# Side chain by side chain: a minibinder for a DUF2124 protein

The target is a DUF2124 domain-containing protein from Euryarchaeota. Its binding site spans helices, strands and loops, and mixes aromatic and aliphatic side chains with several charged ones.

Target sequence: MNYRGINGLLTAFVESVKDLDKEARVTFAGSVGVCTPFVELLAYSVRNKGFEMAFIPDAIVKDARKMKLIERIGYQVIDEEADPNDSDTVVILGGLAMPFSKKTAEDILKMIDEISNKKTKIIGVGFMGIFEKQSWMDRIDFDVVIDGTIDPVRIIRS

Starting binder, a helical protein of 63 residues: MTRAERVAEAIRKDPQEGTFEFIRFLSENMDKIENDGKEDPEAFAAFIYLARLLKREAVKALD

Folding the sequences together gives this model.
């Protein structure tokens, strides 16, 4: 199934989490400057699901922050400590796989192991095949990978 | 008008289509974004600005 543009990316994300219960714990991980706007946009796309959402900058679990829906702005990562333990879903943003992030797939696996449970769904969201290019598809057992290309947005694992 | 300014205009006009210009900008400048923009701070700053702009415009379009 092919999706188009930013709306296609958001629709794919909404579908990937549609079966989560109300108040499910959704934890995003990404690079601070690069990924944060997309983390906030993804959170906004599911704003009415009742999820508890947090953001882990640079895969450093102790730095986890809460996210808050702010009227007329959307979701924002706020400067308030969060506890991402026992996450129902972990969303890995592709910025972590980019060369400038200095994170390895092993770093991500350690973070996942620390915050996940037996049922945790692992979702990747990236652009231009970054998880494939960095061989993270072979290292991280993603349940879903959402990949934005020039056209179309692909779902390359579901 | 700079490349980044043209991408910003595309995003403001229609974030749905502007996403393609953003992805193209990322593709063209990936090597310049390396090491947190150490080698090209302006390209890195432009990328961050465009990502934030895309978020803002997409939120408006969803409402």
């Amino acid at each position: 199934m092919n999706y188009r543009g930013i709306n296609g990316l958001l629709t794919a994300f909404v579908e990937s989490v549609k079966d989560l219960d109300k108040e499910a714990r959704v934890t995003f991980a990404g690079s601070v400057g690069v990924c944060t706007p997309f983390v906030e946009l993804l959170a906004y796309s599911v704003r009415n699901k009742g999820f508890e959402m947090a953001f882990i900058p640079d895969a450093i679990v102790k730095d986890a922050r809460k996210m808050k829906l702010i009227e007329r702005i959307g979701y924002q990562v706020i400067d308030e400590e969060a506890d991402p333990n026992d996450s129902d879903t972990v969303v890995i943003l592709g910025g972590l796989a980019m060369p400038f992030s200095k994170k390895t797939a092993e770093d991500i696996l350690k973070m996942i192991d620390e915050i996940s449970n037996k049922k945790t769904k692992i979702i990747g969201v990236g652009f231009m095949g970054i998880f494939e290019k960095q061989s993270w598809m072979d290292r991280i057992d993603f349940d879903v990978v959402i990949d934005g290309t020039i056209d179309p947005v692909r779902i390359i694992r579901s | 008008m700079t490349r980044a300014e043209r991408v910003a205009e595309a995003i403001r006009k229609d974030p749905q289509e502007g996403t393609f210009e953003f992805i193209r900008f990322l593709s063209e400048n990936m090597d310049k974004i390396e090491n947190d923009g150490k080698e090209d701070p302006e390209a890195f700053a432009a990328f961050i600005y465009l990502a934030r702009l895309l978020k803002r415009e997409a939120v408006k379009a969803l409402d």

The binder met the site mainly through its helices 2 and 3. Each trial altered the best design so far, called the reference, and was compared with it. All structures and effects on binding described here came from computation, not experiment.

## The connecting loop and its flanking helices

Trial 1 made the change D36G, and predicted affinity increased greatly. In the loop between helices 2 and 3, aspartate and glycine alike only grazed target F100. Elsewhere, binder F22, I23 and I33 gained packing against target F127, I150 and M98, respectively, while binder M30 left target M98. Glycine's flexibility may have let the helices settle better. This variant became the reference.

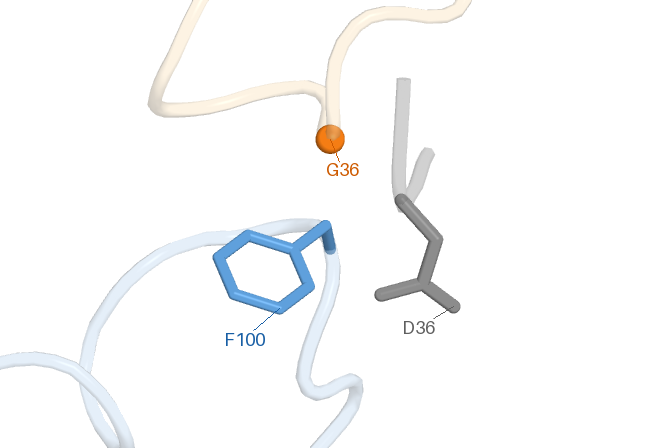
D36G beside target F100, with the old side chain in gray, the new one in orange and the target in blue. These views use one predicted model apiece and draw its polar contacts as dashes; the text follows the consensus of the predictions, so the two can differ.

In trial 2, V59W was predicted to be harmful. The helix 3 valine had rested on target Y44, and tryptophan also reached target R72, I73 and G74. However, binder Q16 lost its hydrogen bonds to the backbone of target R4 and I6, suggesting that fitting the large ring disturbed helix 2.

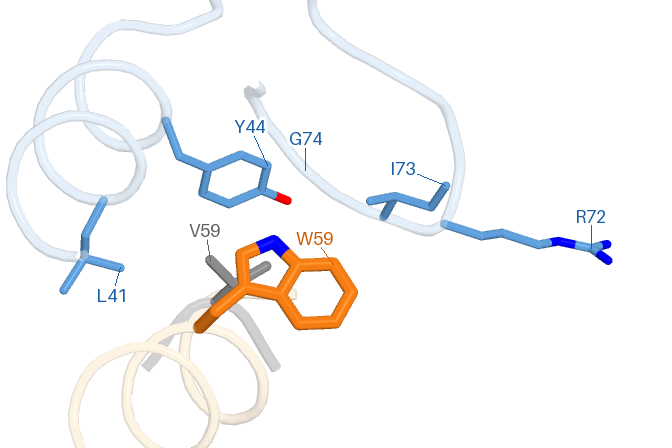
V59W with target Y44, R72, I73 and G74.

With K55L, in trial 3, predicted binding was much weaker. From helix 3, lysine had lain against target P37 and L41, formed a salt bridge with target E40 and hydrogen-bonded to the backbone of target Y75. Leucine can make neither polar interaction, a plausible cause, although the variant could not be placed reliably.

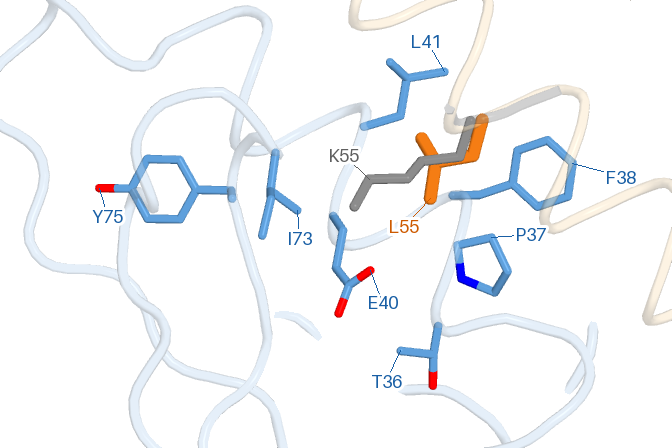
K55L laid onto the reference pose, with target P37, E40, L41 and Y75.

Trial 4 tested M30V, and the predicted effect was negative. This helix 2 methionine had brushed target M128, I130 and K133. Valine kept no steady contact, and binder S27 lost its packing on target M128. A shorter, beta-branched residue may have suited both the gap and the helix less well.

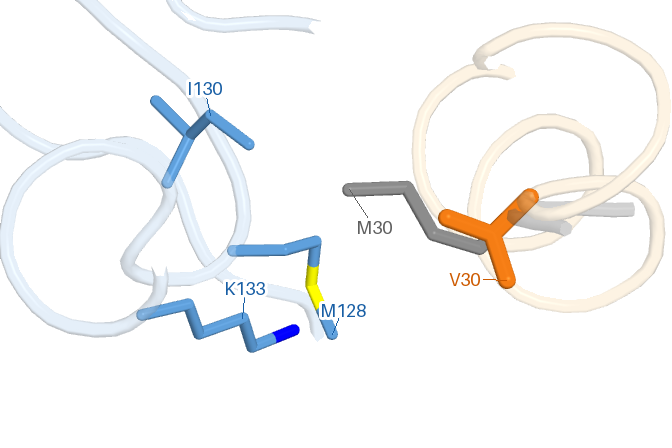
M30V with target M128, I130 and K133.

The pair I48L/A58L, in trial 5, was predicted to be very damaging. On helix 3, I48 had touched target G33, and A58 had fitted against target I6 and L41. The variant's binding geometry was uncertain. Crowding at position 58 is conceivable, but neither change was tested alone.

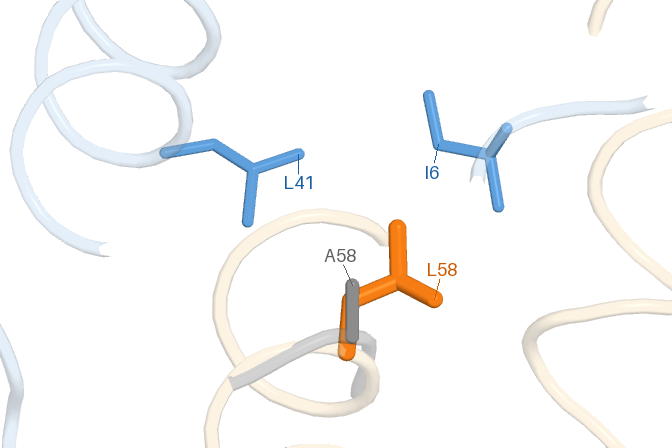
A58L with target I6 and L41.

Trial 6 introduced K55I, and predicted affinity decreased sharply. No dependable arrangement of the complex emerged. Isoleucine, like leucine, offers hydrocarbon but cannot replace lysine's bonds to target E40 and the Y75 backbone.

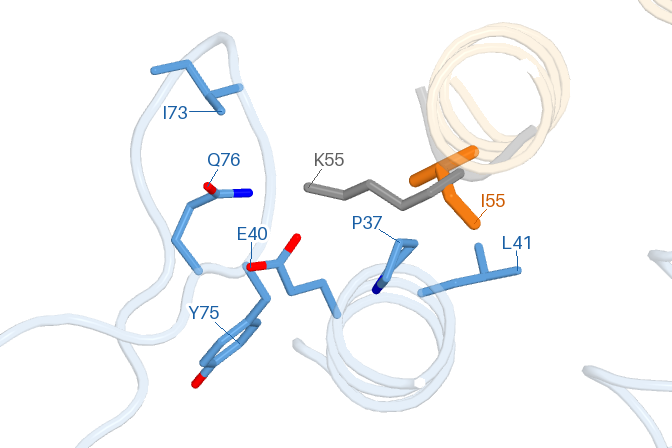
K55I with target P37, E40, L41 and Y75.

## Around target V34, F38 and F127

For I23L, in trial 7, predicted binding was stronger. On helix 2, leucine kept isoleucine's contacts with target F127, T149 and I150, while both it and binder S27 lost packing on target M128. These contacts do not explain the gain, though leucine's greater preference for helices might. The change was carried forward.

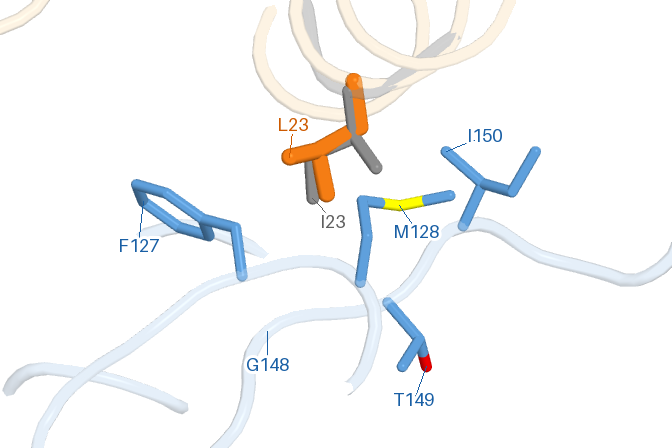
I23L with target F127, M128, T149 and I150.

Trial 8 tried A51F, with a strongly negative predicted effect. The helix 3 alanine had nestled against target P37 and F38. Phenylalanine kept target F38 but traded P37 for F127, and binder F22, F44 and I48 lost packing on target F38, F100 and G33, respectively. The ring probably wedged apart surfaces that a methyl group had allowed to meet.

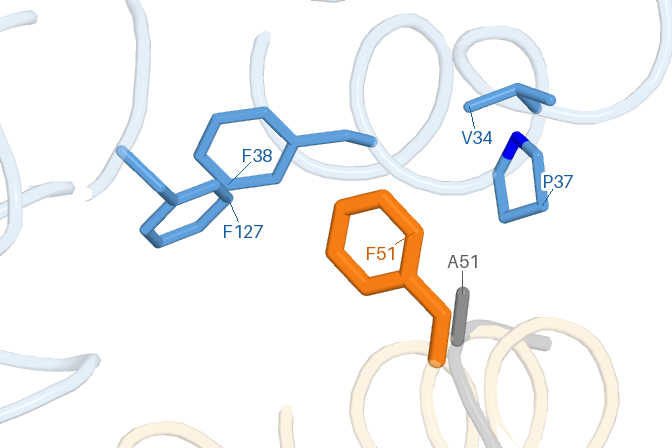
A51F with target P37, F38 and F127.

F47M, in trial 9, was predicted to be damaging. Both side chains reached from helix 3 to target V34, so the contacts leave the loss unexplained. A rigid ring may fill this space better than a flexible chain.

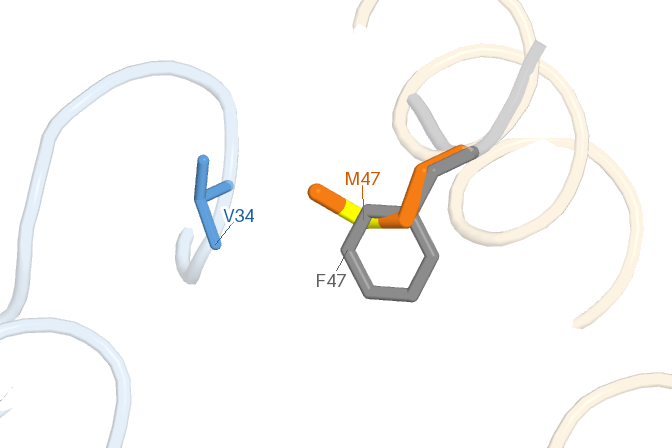
F47M beside target V34.

In trial 10, L54A made predicted binding far weaker. This helix 3 leucine had leaned on target F38, and the alanine variant had no trustworthy placement. Trimming the side chain likely removed hydrophobic support from the interface or the binder's own core.

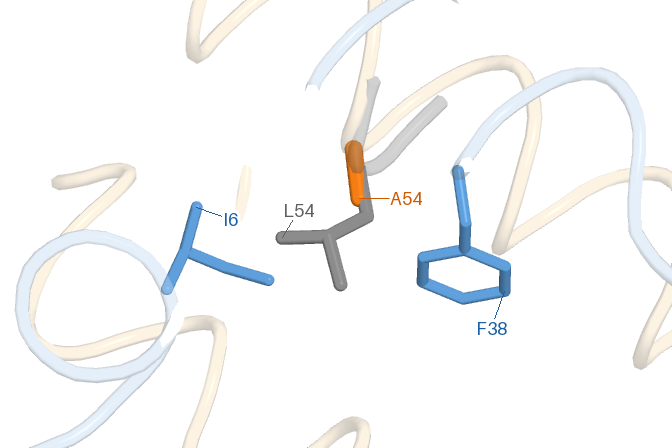
L54A with target I6 and F38.

## Along helix 3 to the tail

Trial 11 made the change K55R, which was predicted to be tolerated, with binding about unchanged. Arginine retained the contacts with target P37, E40 and Y75, lost packing on target L41 and added a hydrogen bond to the backbone of target I73. This suggests that a long, positive hydrogen-bond donor is what matters here. The reference kept lysine.

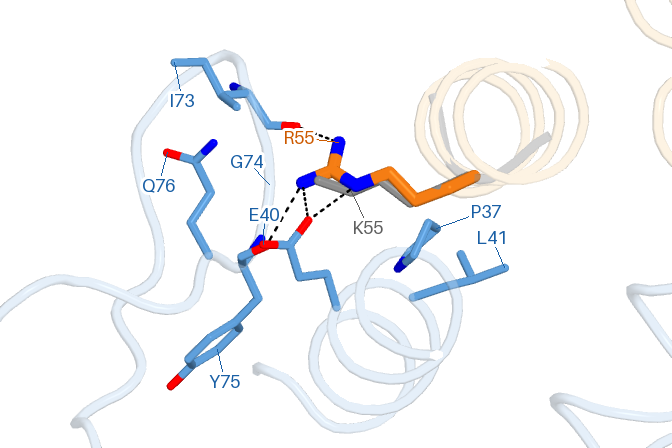
K55R with target P37, E40, I73 and Y75.

F44E, in trial 12, was predicted to be very harmful. Phenylalanine had sat against target V34 and F100, whereas glutamate found no lasting partner. Other contacts shifted too: binder E39 gained target F100, but binder I33 and E34 lost target M98 and P99, respectively. A carboxylate seems poorly matched to this nonpolar patch.

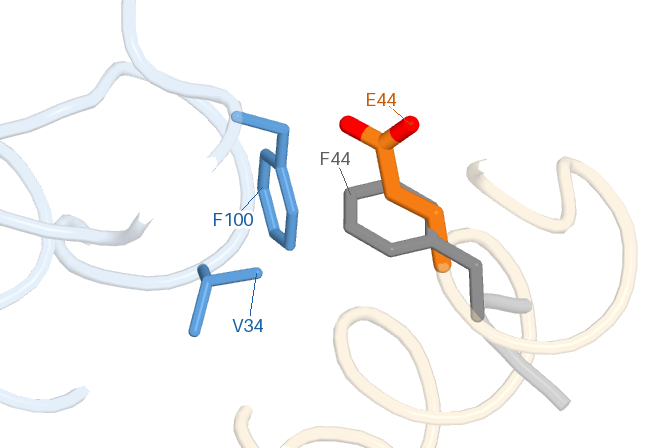
F44E with target V34 and F100.

Trial 13 tested D63S, and the predicted effect was positive. At the binder's C-terminus, aspartate had hydrogen-bonded to target Y44, which serine only skimmed. Losing that bond does not account for the gain, so the cause remains unclear. The serine joined the reference.

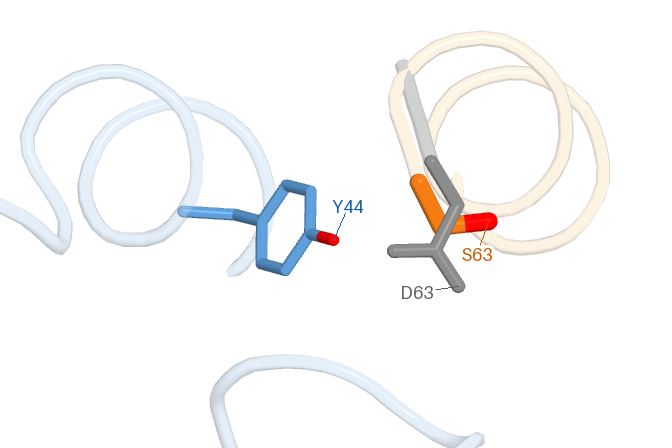
D63S beside target Y44.

With K55A, in trial 14, predicted affinity decreased steeply. The binder's position on the target was left unresolved. Alanine lacks both the long stem that met target P37 and L41 and the charged tip that engaged target E40 and Y75, and either loss could have contributed.

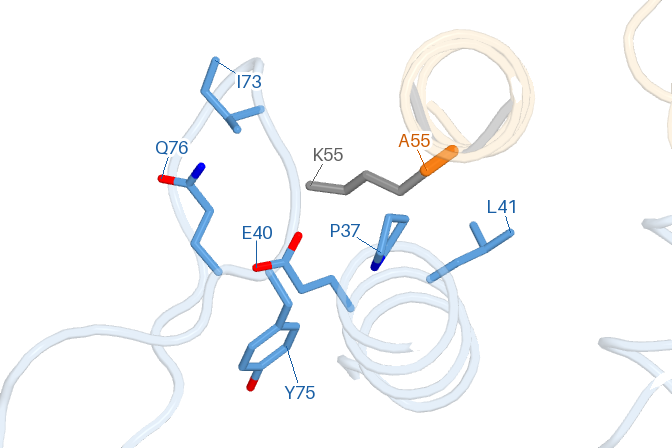
K55A laid onto the reference pose, with target P37, E40, L41 and Y75.

Trial 15 combined P15Y/K55I, and predicted binding was much weaker. The helix 2 proline had made only glancing contact with target I6, and the new complex was too uncertain to interpret. K55I alone had already carried a large predicted penalty, so it could suffice as the cause. The tyrosine's own effect is unknown.

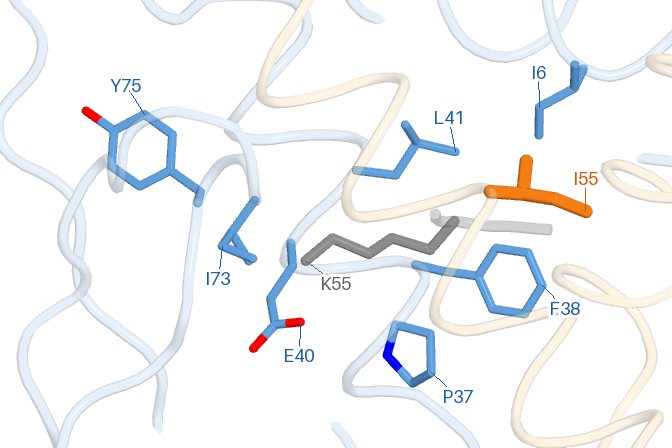
K55I laid onto the reference pose, with target P37, E40, L41 and Y75.

In trial 16, A51W/A58F was predicted to be harmful. Both rings kept the alanines' partners, with binder W51 adding target F127 and binder F58 adding target N7 and L10. Yet binder Q16 lost its hydrogen bonds to the backbone of target R4 and I6. As with V59W, bulk on helix 3 may have displaced helix 2, though the roles of the two changes cannot be separated.

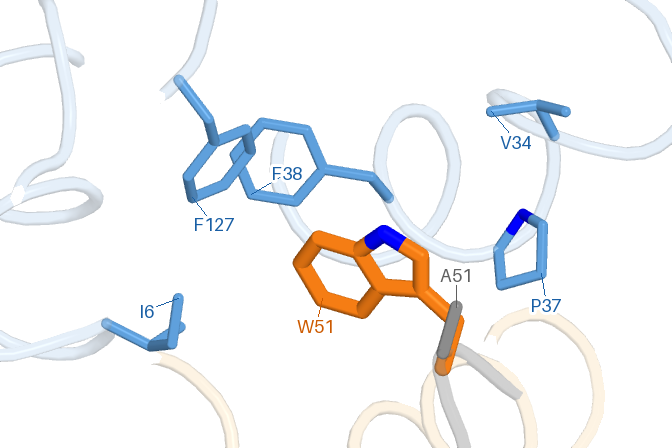
A51W with target P37, F38 and F127.

Trial 17 introduced L62P, and the predicted effect was strongly negative. Leucine had rested on target Y44, while proline held no consistent contact. Binder E17 also lost its salt bridge to target R4, and binder K55 its packing on target L41. Proline lacks the backbone NH that a helix uses, so it may have frayed the end of helix 3.

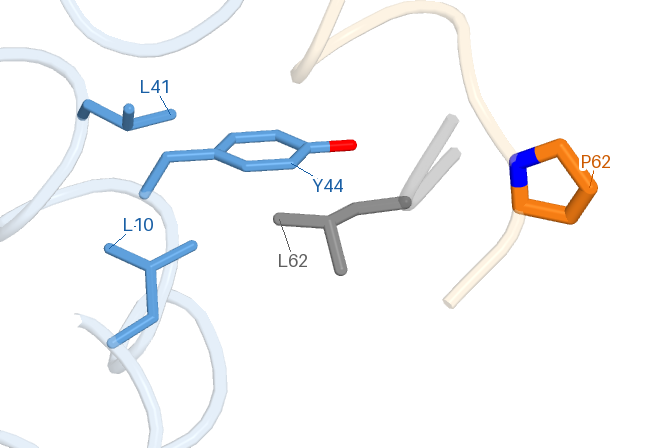
L62P with target L10, L41 and Y44.

## The two ends of helix 2

The pair T19S/F20L, in trial 18, was predicted to be advantageous. Serine preserved threonine's packing on target G5 and I6 and its hydrogen bond to the target I6 backbone. Leucine kept only target R4, where phenylalanine had also touched target G5, I150 and D151. Some packing was lost elsewhere, but binder L23 and S27 regained target M128, and binder M30 settled against target I130. The smaller pair may have let helix 2 reseat, though neither change can be credited alone. Both entered the reference.

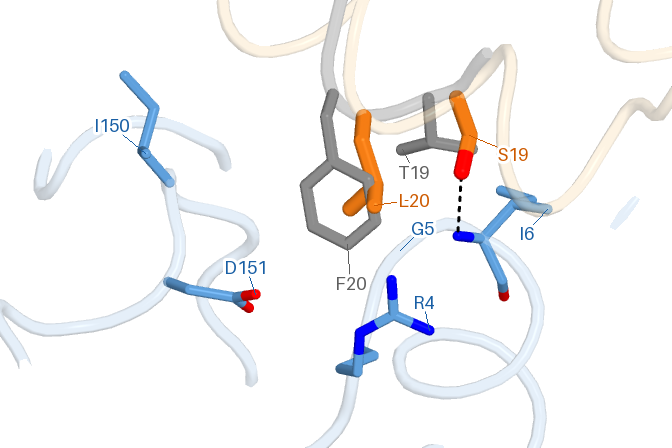
T19S/F20L with target R4, G5, I6, I150 and D151.

Trial 19 tested E34M, which was predicted to be harmless but no real help. Methionine kept glutamate's packing on target M98 and P99 and the main-chain hydrogen bond with target F100. It exchanged a salt bridge to target K133 for contact with target I130, perhaps an even trade. The reference kept glutamate.

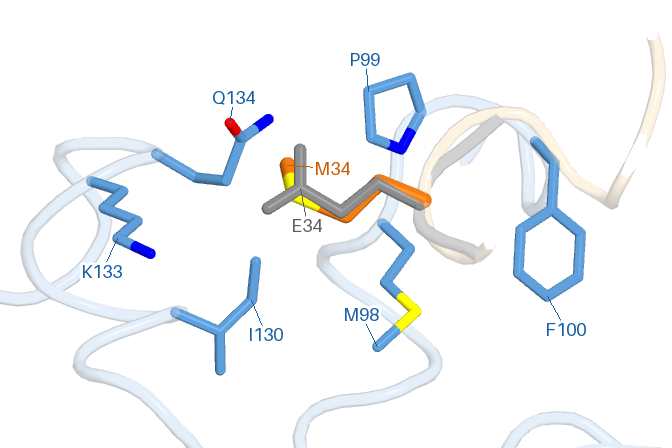
E34M with target M98, P99, F100, I130 and K133.

## The whole interface

The best design carried T19S/F20L/I23L/D36G/D63S, and its predicted binding was far stronger than that of the start, with a confidently modelled interface.

Its sequence: MTRAERVAEAIRKDPQEGSLEFLRFLSENMDKIENGGKEDPEAFAAFIYLARLLKREAVKALS

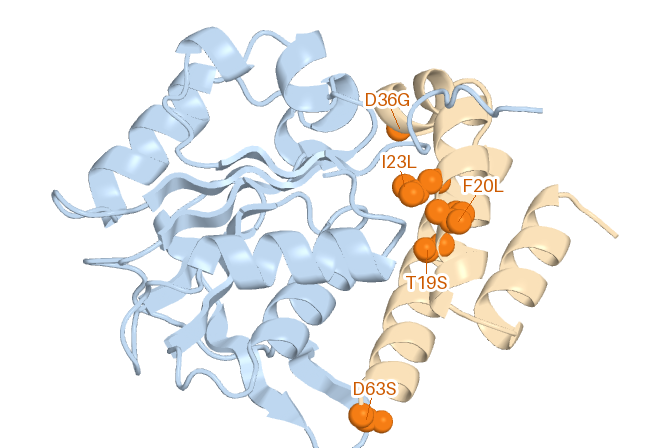
The final complex, with the target in pale blue, the binder in pale orange and side chains that differ from the start as orange spheres.

On binder helix 3, the predictions favor lysine or arginine at position 55, reaching target E40 and the Y75 backbone. Around it they favor hydrophobic binder residues: F44 and F47 at target V34, L54 near target I6 and F38, and V59 and L62 on target Y44. Alanine appears to suit binder positions 51 and 58, although 58 was only changed in pairs.

On helix 2, they favor L23 against target F127 and M128, the long M30 near target I130, and the smaller S19/L20 pair by target R4 to I6. Binder Q16 and E17 supplied polar contacts to target R4, I6 and N7 but were never varied, while position 34 accepted glutamate or methionine. Outside the helices, glycine at binder position 36 and serine at 63 were preferred to aspartate.

The predictions argue against aliphatic residues at binder position 55, glutamate at 44, proline at 62, shortening 30 or 54, and large rings at 51 or 59. Touching more of this target did not by itself improve predicted binding, and added bulk repeatedly came with lost contacts elsewhere.